# Substitutions in a minibinder against a CRM domain-containing protein

The target was a CRM domain-containing protein.

Target sequence: MSLSKKQVKFLKKKSHTVDPIFQIGKQGITDQILAELHDAIEKRELIKVSVLQNSAMTNKEIATFIEDNSDIKVIDSIGRVLVLYKSSSYENNRLISDKVRGVD

Starting minibinder sequence: SEERRRLRRELIAVLRGLIRLFKEKGVDLARNAAKIILNVVENYDAPIAEMKSYLRILYRVLKNHRKKLEDSPKYQELKDKIKELM

This is the structural model for those sequences.
Amino acid sequence: MSLSKKQVKFLKKKSHTVDPIFQIGKQGITDQILAELHDAIEKRELIKVSVLQNSAMTNKEIATFIEDNSDIKVIDSIGRVLVLYKSSSYENNRLISDKVRGVD
Amino acid sequence: SEERRRLRRELIAVLRGLIRLFKEKGVDLARNAAKIILNVVENYDAPIAEMKSYLRILYRVLKNHRKKLEDSPKYQELKDKIKELM
């Protein structure tokens, strides 16, 4: 499912109030971290991941890995932070995605 | 629904097979990923869409580790089963 430019802009604005809940360190992103991200994003829909200074992977490399190996979308990359979005498969968790659908 | 319950049973069986395969071949991070997914599927009322998302993740994980896994007949068996369920 693709997001319109207006929907991406809405999500970027919404992300300003989201604190990072994951840190990616020296090992970079792994299969295990991806599964953890997926579990978290099914509950929250919009999350931030911080890439620690000692990471061997750039934001772009991590974003590519996430998008190549899951249904998670990288909405933004700001400094060492990635903004991730996925509409939840659980109807009751769709607080953000319900609003996204209302964006013209 | 009966379709969701059937998919759940089949996905749990696939996950247990993957966990054993990843253990046998020493692919610890993939094994841990499969364990996390199994915990979600076993302990939550996961909808069909979430289970399909997990199948896509597991399919890609299997393919990413092909060189370590492909000498086991379980590799192709599990890969084919995942593709069928997707």

All structures and changes in binding described here were computed, not measured.

## Glu50Arg

The first mutant reversed the charge of binder Glu50, on helix 3. The glutamate lay against target Glu42, despite their like charges, and target Tyr90. It hydrogen-bonded to that tyrosine and, through its backbone, to target Ser89. Predicted affinity fell sharply, and the starting design remained the baseline. The mutant could not be placed reliably on the target. The glutamate's fit and hydrogen bonding may have mattered more than the nearby repulsion.

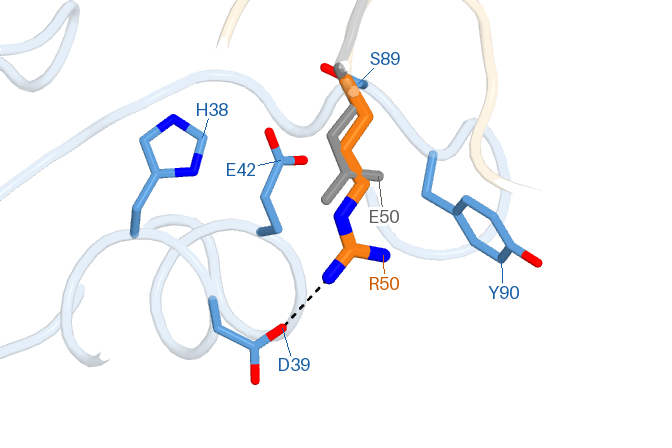
Glu50Arg, with the old side chain in gray, the new one in orange and target residues, including Glu42, Ser89 and Tyr90, in blue. In every panel, a dashed line is a polar contact in that particular model; the description keeps to bonds found in a majority of the models.

## Arg60Gln

Binder Arg60, on helix 3, rested against target Asn69 and was changed to glutamine. This was predicted to diminish binding greatly. No dependable bound structure emerged, so the cause was uncertain, but glutamine gave up both reach and a positive charge facing a largely acidic surface.

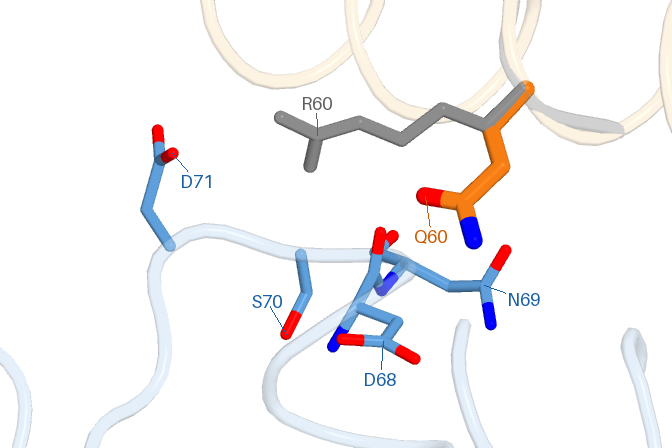
Arg60Gln, overlaid on the baseline pose, with target Asp68, Asn69, Ser70 and Asp71.

## His65Phe

Phenylalanine replaced binder His65, a helix 3 residue that hydrogen-bonded to target Asp31. The mutant was expected to be a much weaker binder, and its position on the target was unresolved. Phenylalanine kept an aromatic ring but had no side-chain hydrogen-bond donor, which probably left the aspartate without a polar partner.

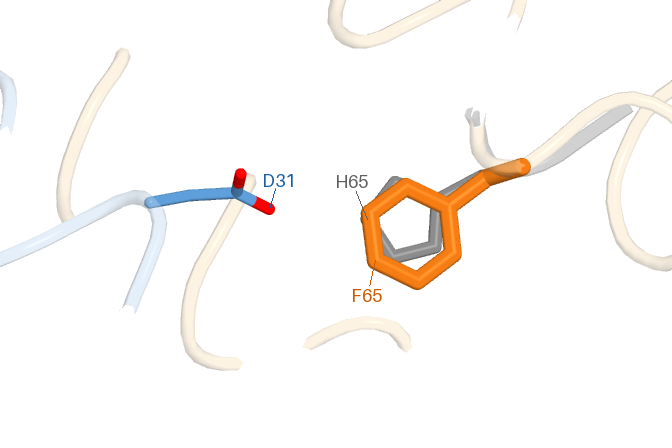
His65Phe, superimposed on the baseline pose, beside target Asp31.

## Val61Ile

Binder Val61, which touched target Asp31 from helix 3, was enlarged to isoleucine. The modelled interface improved, and this mutant became the baseline. Ile61 met the same aspartate and gained no new partner, so the contacts alone did not explain the result. One extra carbon may have filled the space more snugly while preserving the branched shape.

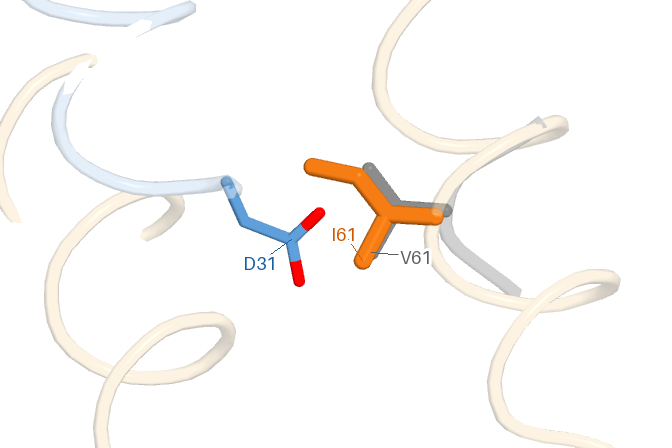
Val61Ile next to target Asp31.

## Leu29Trp

On helix 2, binder Leu29 leaned on target Thr30 and was exchanged for tryptophan. Predicted affinity decreased steeply, leaving the baseline unchanged. The model found no convincing arrangement of the two chains, perhaps because the bulky indole could not fit beside the target loop carrying that threonine.

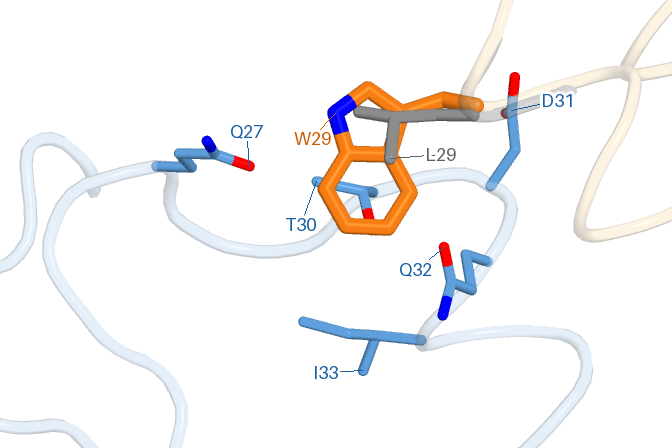
Leu29Trp, placed on the baseline pose, with target Thr30, Asp31 and Gln32.

## Asn64Tyr

Tyrosine was substituted for binder Asn64, whose amide formed a hydrogen bond from helix 3 to target Asn69. The modelled interface deteriorated badly, and no new contacts could be trusted. Tyrosine can also hydrogen-bond, but its hydroxyl lies much farther from the backbone and probably could not reproduce the short link.

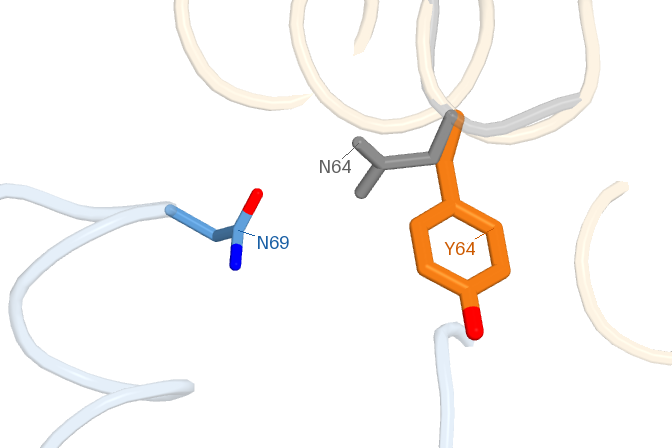
Asn64Tyr, overlaid on the baseline pose, near target Asn69.

## Asn64Asp

The next mutant changed the same binder asparagine, the partner of target Asn69, to aspartate. It was expected to be a far weaker binder than the baseline, and its docking was uncertain. Since aspartate nearly matches asparagine in size, bulk could not explain both results here. The position seemed to need a compact, neutral side chain able to donate a hydrogen bond.

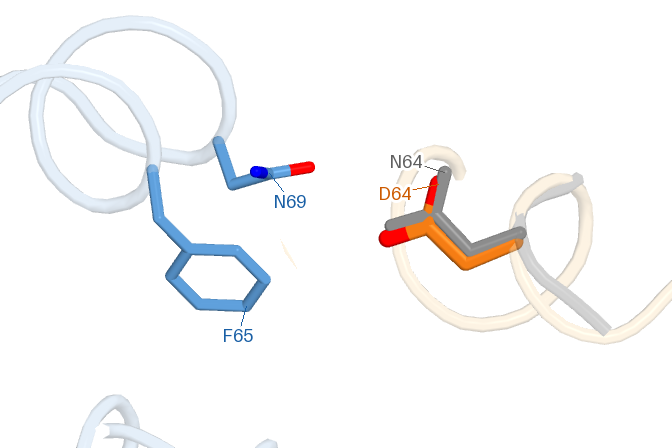
Asn64Asp, set on the baseline pose, with target Phe65 and Asn69.

## Ala49Lys

Binder Ala49, on helix 3, only grazed target Ser89 before being replaced by lysine. A large drop in predicted affinity followed, with no reliable model of the complex. So faint an original contact offered little explanation, although a long, charged side chain might have disturbed the neighboring contacts of binder Glu50.

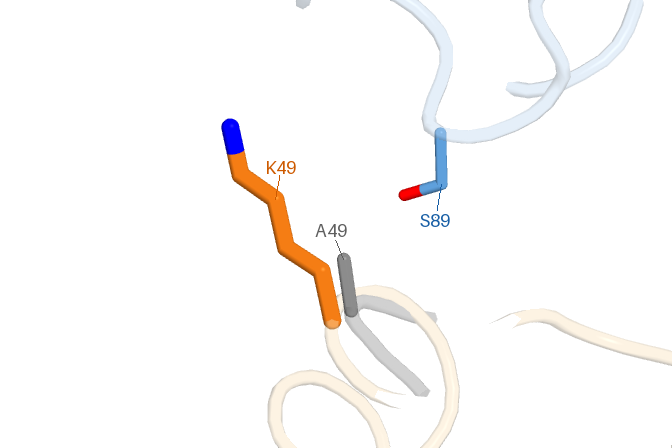
Ala49Lys, superimposed on the baseline pose, near target Ser89.

## Asn32Asp

Aspartate took the place of binder Asn32, on helix 2, which lay against target Gln32 and hydrogen-bonded to it. The substitution was predicted to diminish binding severely, and the bound geometry was left undefined. It removed a donor and added negative charge near an acidic target helix, either of which could have been responsible.

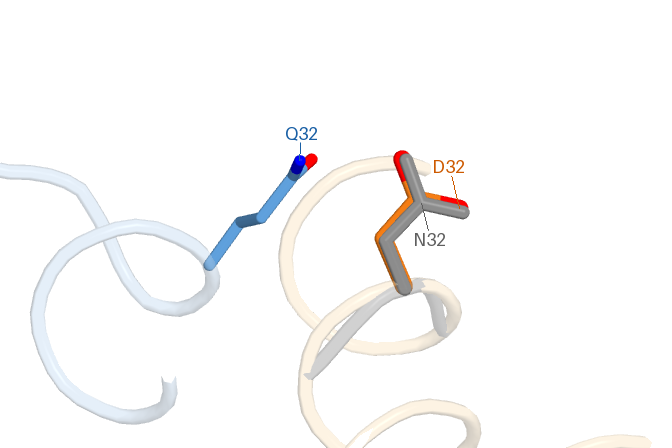
Binder Asn32Asp, overlaid on the baseline pose, with target Gln32.

## Leu29Ser

Binder Leu29, still resting on target Thr30, was shortened to serine. Predicted affinity rose, and the baseline became Leu29Ser + Val61Ile. Ser29 hydrogen-bonded to target Thr30 and to the backbone of target Asp31 and Gln32, where a loop led into a helix. Backbone groups at the start of a helix often lack partners, which likely explained why a small hydroxyl suited this spot better than leucine or tryptophan.

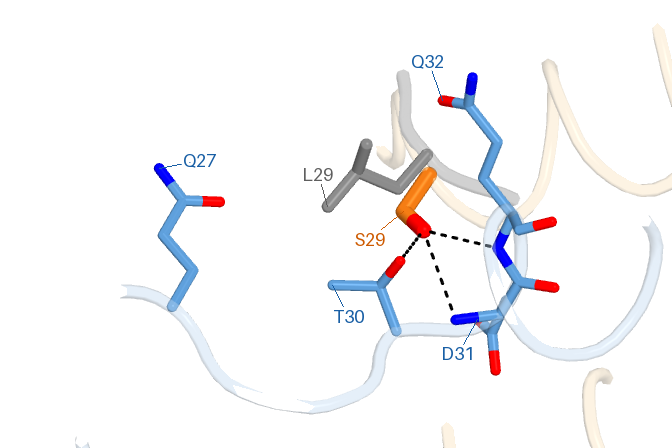
Leu29Ser with target Thr30, Asp31 and Gln32.

## Ile57Tyr

Binder Ile57 sat on helix 3 against target His38 and Ser70, and this mutant put tyrosine there. The modelled interface deteriorated markedly, and the binder had no well-defined placement. A rigid ring was probably too large for the space between the two target residues.

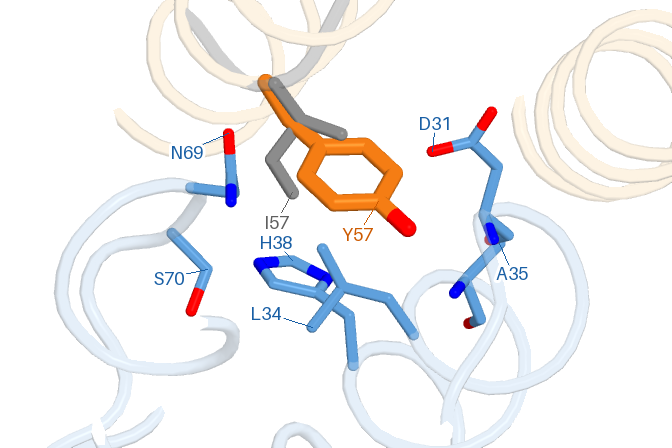
Ile57Tyr, placed on the baseline pose, among target Leu34, Ala35, His38 and Ser70.

## Ile57Val

Valine was then tried at binder Ile57, trimming one carbon from the side chain that spanned target His38 and Ser70. Predicted affinity fell a long way, so isoleucine stayed. Val57 still touched the serine but no longer reached the histidine, which instead hydrogen-bonded to binder Ser53. That bond apparently could not make up for the lost packing. Together with the tyrosine mutant, this suggested a narrow tolerance for size.

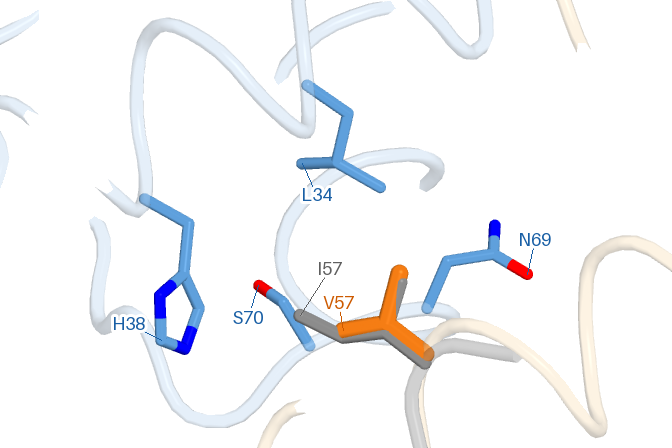
Ile57Val with target Leu34, His38, Asn69 and Ser70.

## Glu50Lys

Lysine replaced binder Glu50, which in this baseline contacted target Glu42 and Tyr90 and hydrogen-bonded to the latter. The mutant was expected to be a much weaker binder and yielded no credible bound arrangement. Neither positive residue had benefited from facing the target glutamate, suggesting that charge pairing could not replace the existing fit.

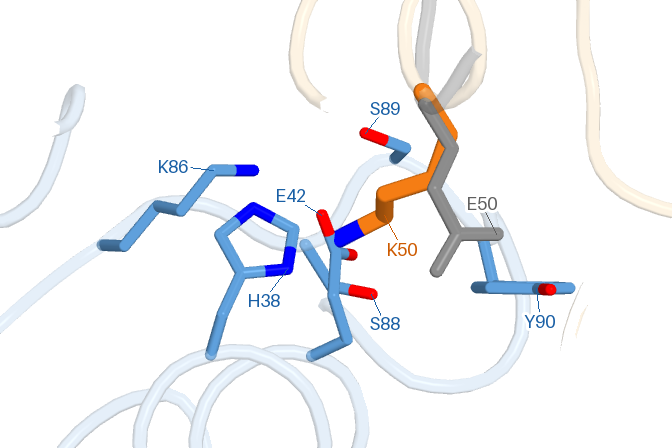
Glu50Lys, set on the baseline pose, with target Glu42, Lys86, Ser89 and Tyr90.

## Val40Lys

Binder Val40, on helix 2, made only glancing contact with target Asp39 and Tyr90 and was changed to lysine. This was predicted to boost binding, and the substitution joined Leu29Ser + Val61Ile in the baseline. Lys40 formed a salt bridge with target Asp39. Its length and charge probably added an interaction at a position where there was little to lose.

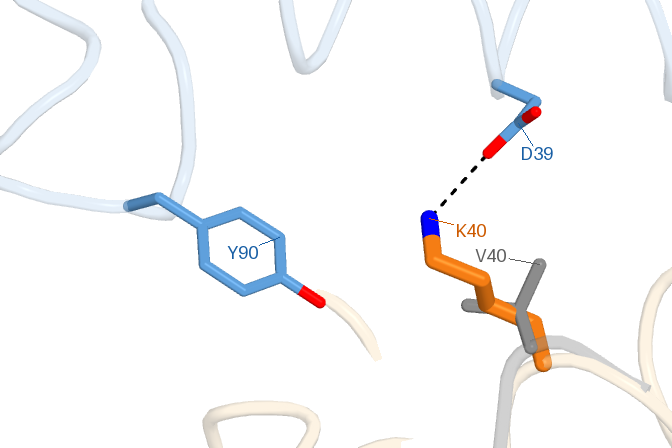
Val40Lys beside target Asp39 and Tyr90.

## Arg56Lys

Lysine was substituted for binder Arg56, on helix 3. The arginine had formed a salt bridge with target Asp71 in the starting design but hardly reached it in the current baseline. Predicted affinity increased, and the substitution was carried forward. Lys56 lay against target Ser70 and hydrogen-bonded to its backbone, while binder Arg60 gained a hydrogen bond to target Asn69. The smaller charged group may have let this part of the helix settle against the target loop.

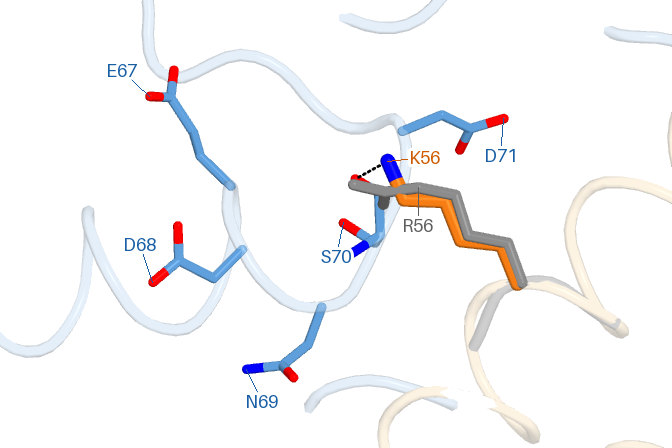
Arg56Lys with target Asn69, Ser70 and Asp71.

## Glu50Val

This mutant exchanged binder Glu50 for valine. The glutamate had been touching target Glu42 and Tyr90, with hydrogen bonds to target Ser89 and Tyr90. Predicted affinity decreased greatly, and the glutamate was retained. Val50 contacted both the serine and the tyrosine but bonded to neither. Binder Pro47 lost its contact with target Ser89, binder Lys40 came close to the like-charged target Lys43, and binder Ser53 gained a hydrogen bond to target His38. All three substitutions here were consistent with the glutamate's polar contacts anchoring this end of the interface.

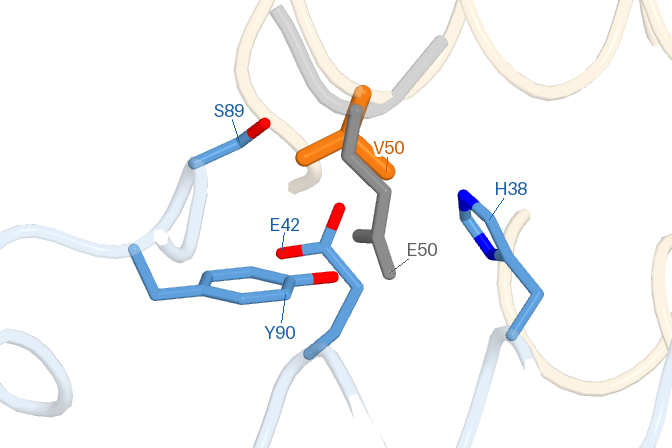
Glu50Val with target His38, Glu42, Ser89 and Tyr90.

## Ile61Tyr

Binder Ile61, in contact with target Asp31, was changed to tyrosine. The modelled interface deteriorated severely, leaving no trustworthy contacts to inspect. The site had accommodated the small step from valine to isoleucine, but an aromatic ring likely exceeded the available room.

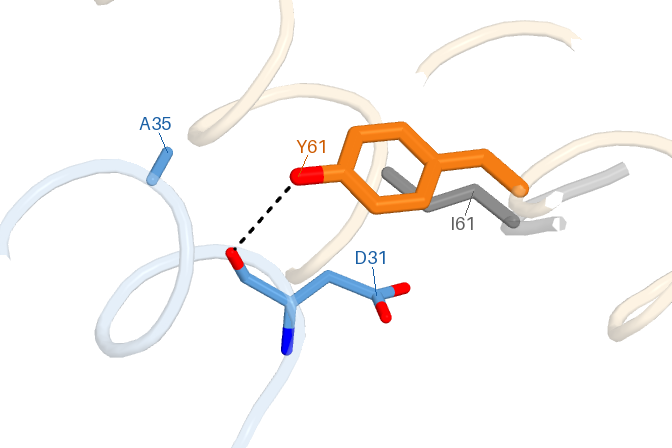
Ile61Tyr near target Asp31 and Ala35.

## Ile61Glu

Glutamate was next placed at binder Ile61, again opposite target Asp31. Predicted affinity fell far below the baseline, and the complex could not be modelled with confidence. The likely cost was putting a carboxylate beside another carboxylate while giving up the isoleucine's close fit.

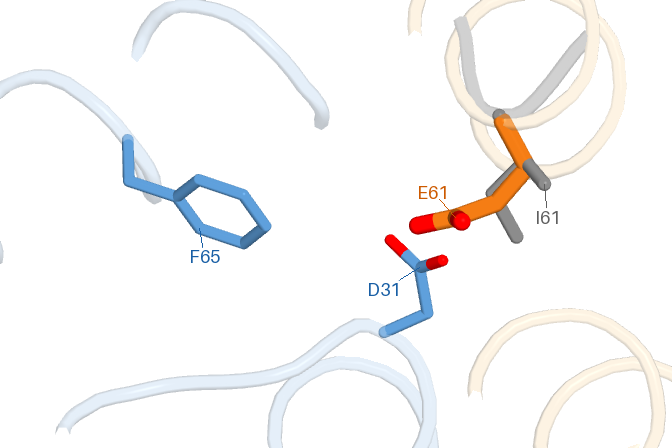
Ile61Glu, overlaid on the baseline pose, with target Asp31 and Phe65.

## Asp45Phe

Binder Asp45, in the loop between helices 2 and 3, just brushed target Tyr90 and was replaced by phenylalanine. The substitution was predicted to diminish binding substantially and was not kept. Phe45 made no consistent contact with the target. The contacts did not account for so large a loss, though the aspartate may have helped shape the binder's own loop.

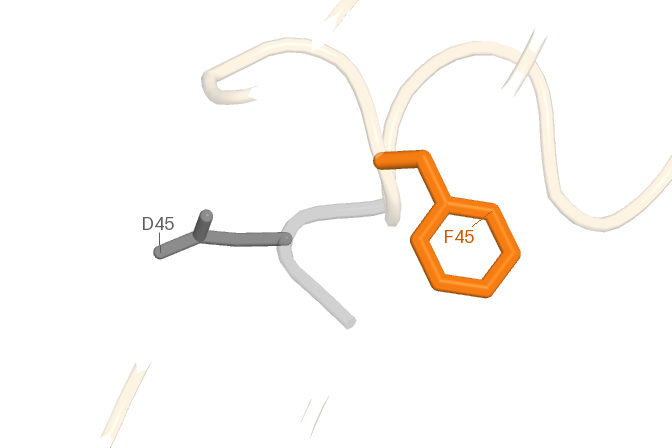
Asp45Phe, with the baseline binder laid onto the mutant's pose and no target residue near enough to be drawn.

## Leu29Ser + Val40Lys + Arg56Lys + Val61Ile

The best design of the series combined these four substitutions. It was expected to be a far stronger binder than the starting design, and its interface was modelled with confidence.

Final sequence: SEERRRLRRELIAVLRGLIRLFKEKGVDSARNAAKIILNKVENYDAPIAEMKSYLKILYRILKNHRKKLEDSPKYQELKDKIKELM

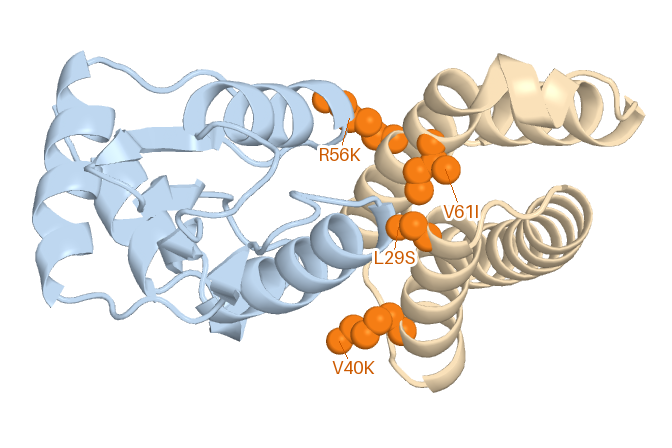
The whole final complex, with the target in pale blue, the binder in pale orange and the side chains that differ from the start as orange spheres.

## What the predictions favored

On binder helix 2, the predictions favored a small hydrogen-bonding side chain at position 29, where serine engaged target Thr30 and the adjoining backbone. They also favored a neutral amide at 32, facing target Gln32, and a long, positive side chain at 40, paired with target Asp39.

On binder helix 3, they favored glutamate at 50 for its contacts with target Ser89 and Tyr90, lysine at 56 against target Ser70, and arginine at 60 for target Asn69 and the backbone of target Asp68. Isoleucine was the preferred packing residue at both 57 and 61. Binder Asn64 and His65 supplied hydrogen bonds to target Asn69 and Asp31, respectively. Binder Ala33, Ile36, Pro47, Ser53 and Tyr54 also lined the interface but were never varied, so their preferences remained unknown.

The predictions argued against large aromatic replacements at binder positions 29, 57, 61 and 64, phenylalanine at 45 or 65, and shortening the side chain at 57. New negative charges at 32, 61 and 64 were also disfavored. Although the target surface was largely acidic, added positive charge was predicted to help only at 40, where it found a specific partner, and to hurt at 49 and 50.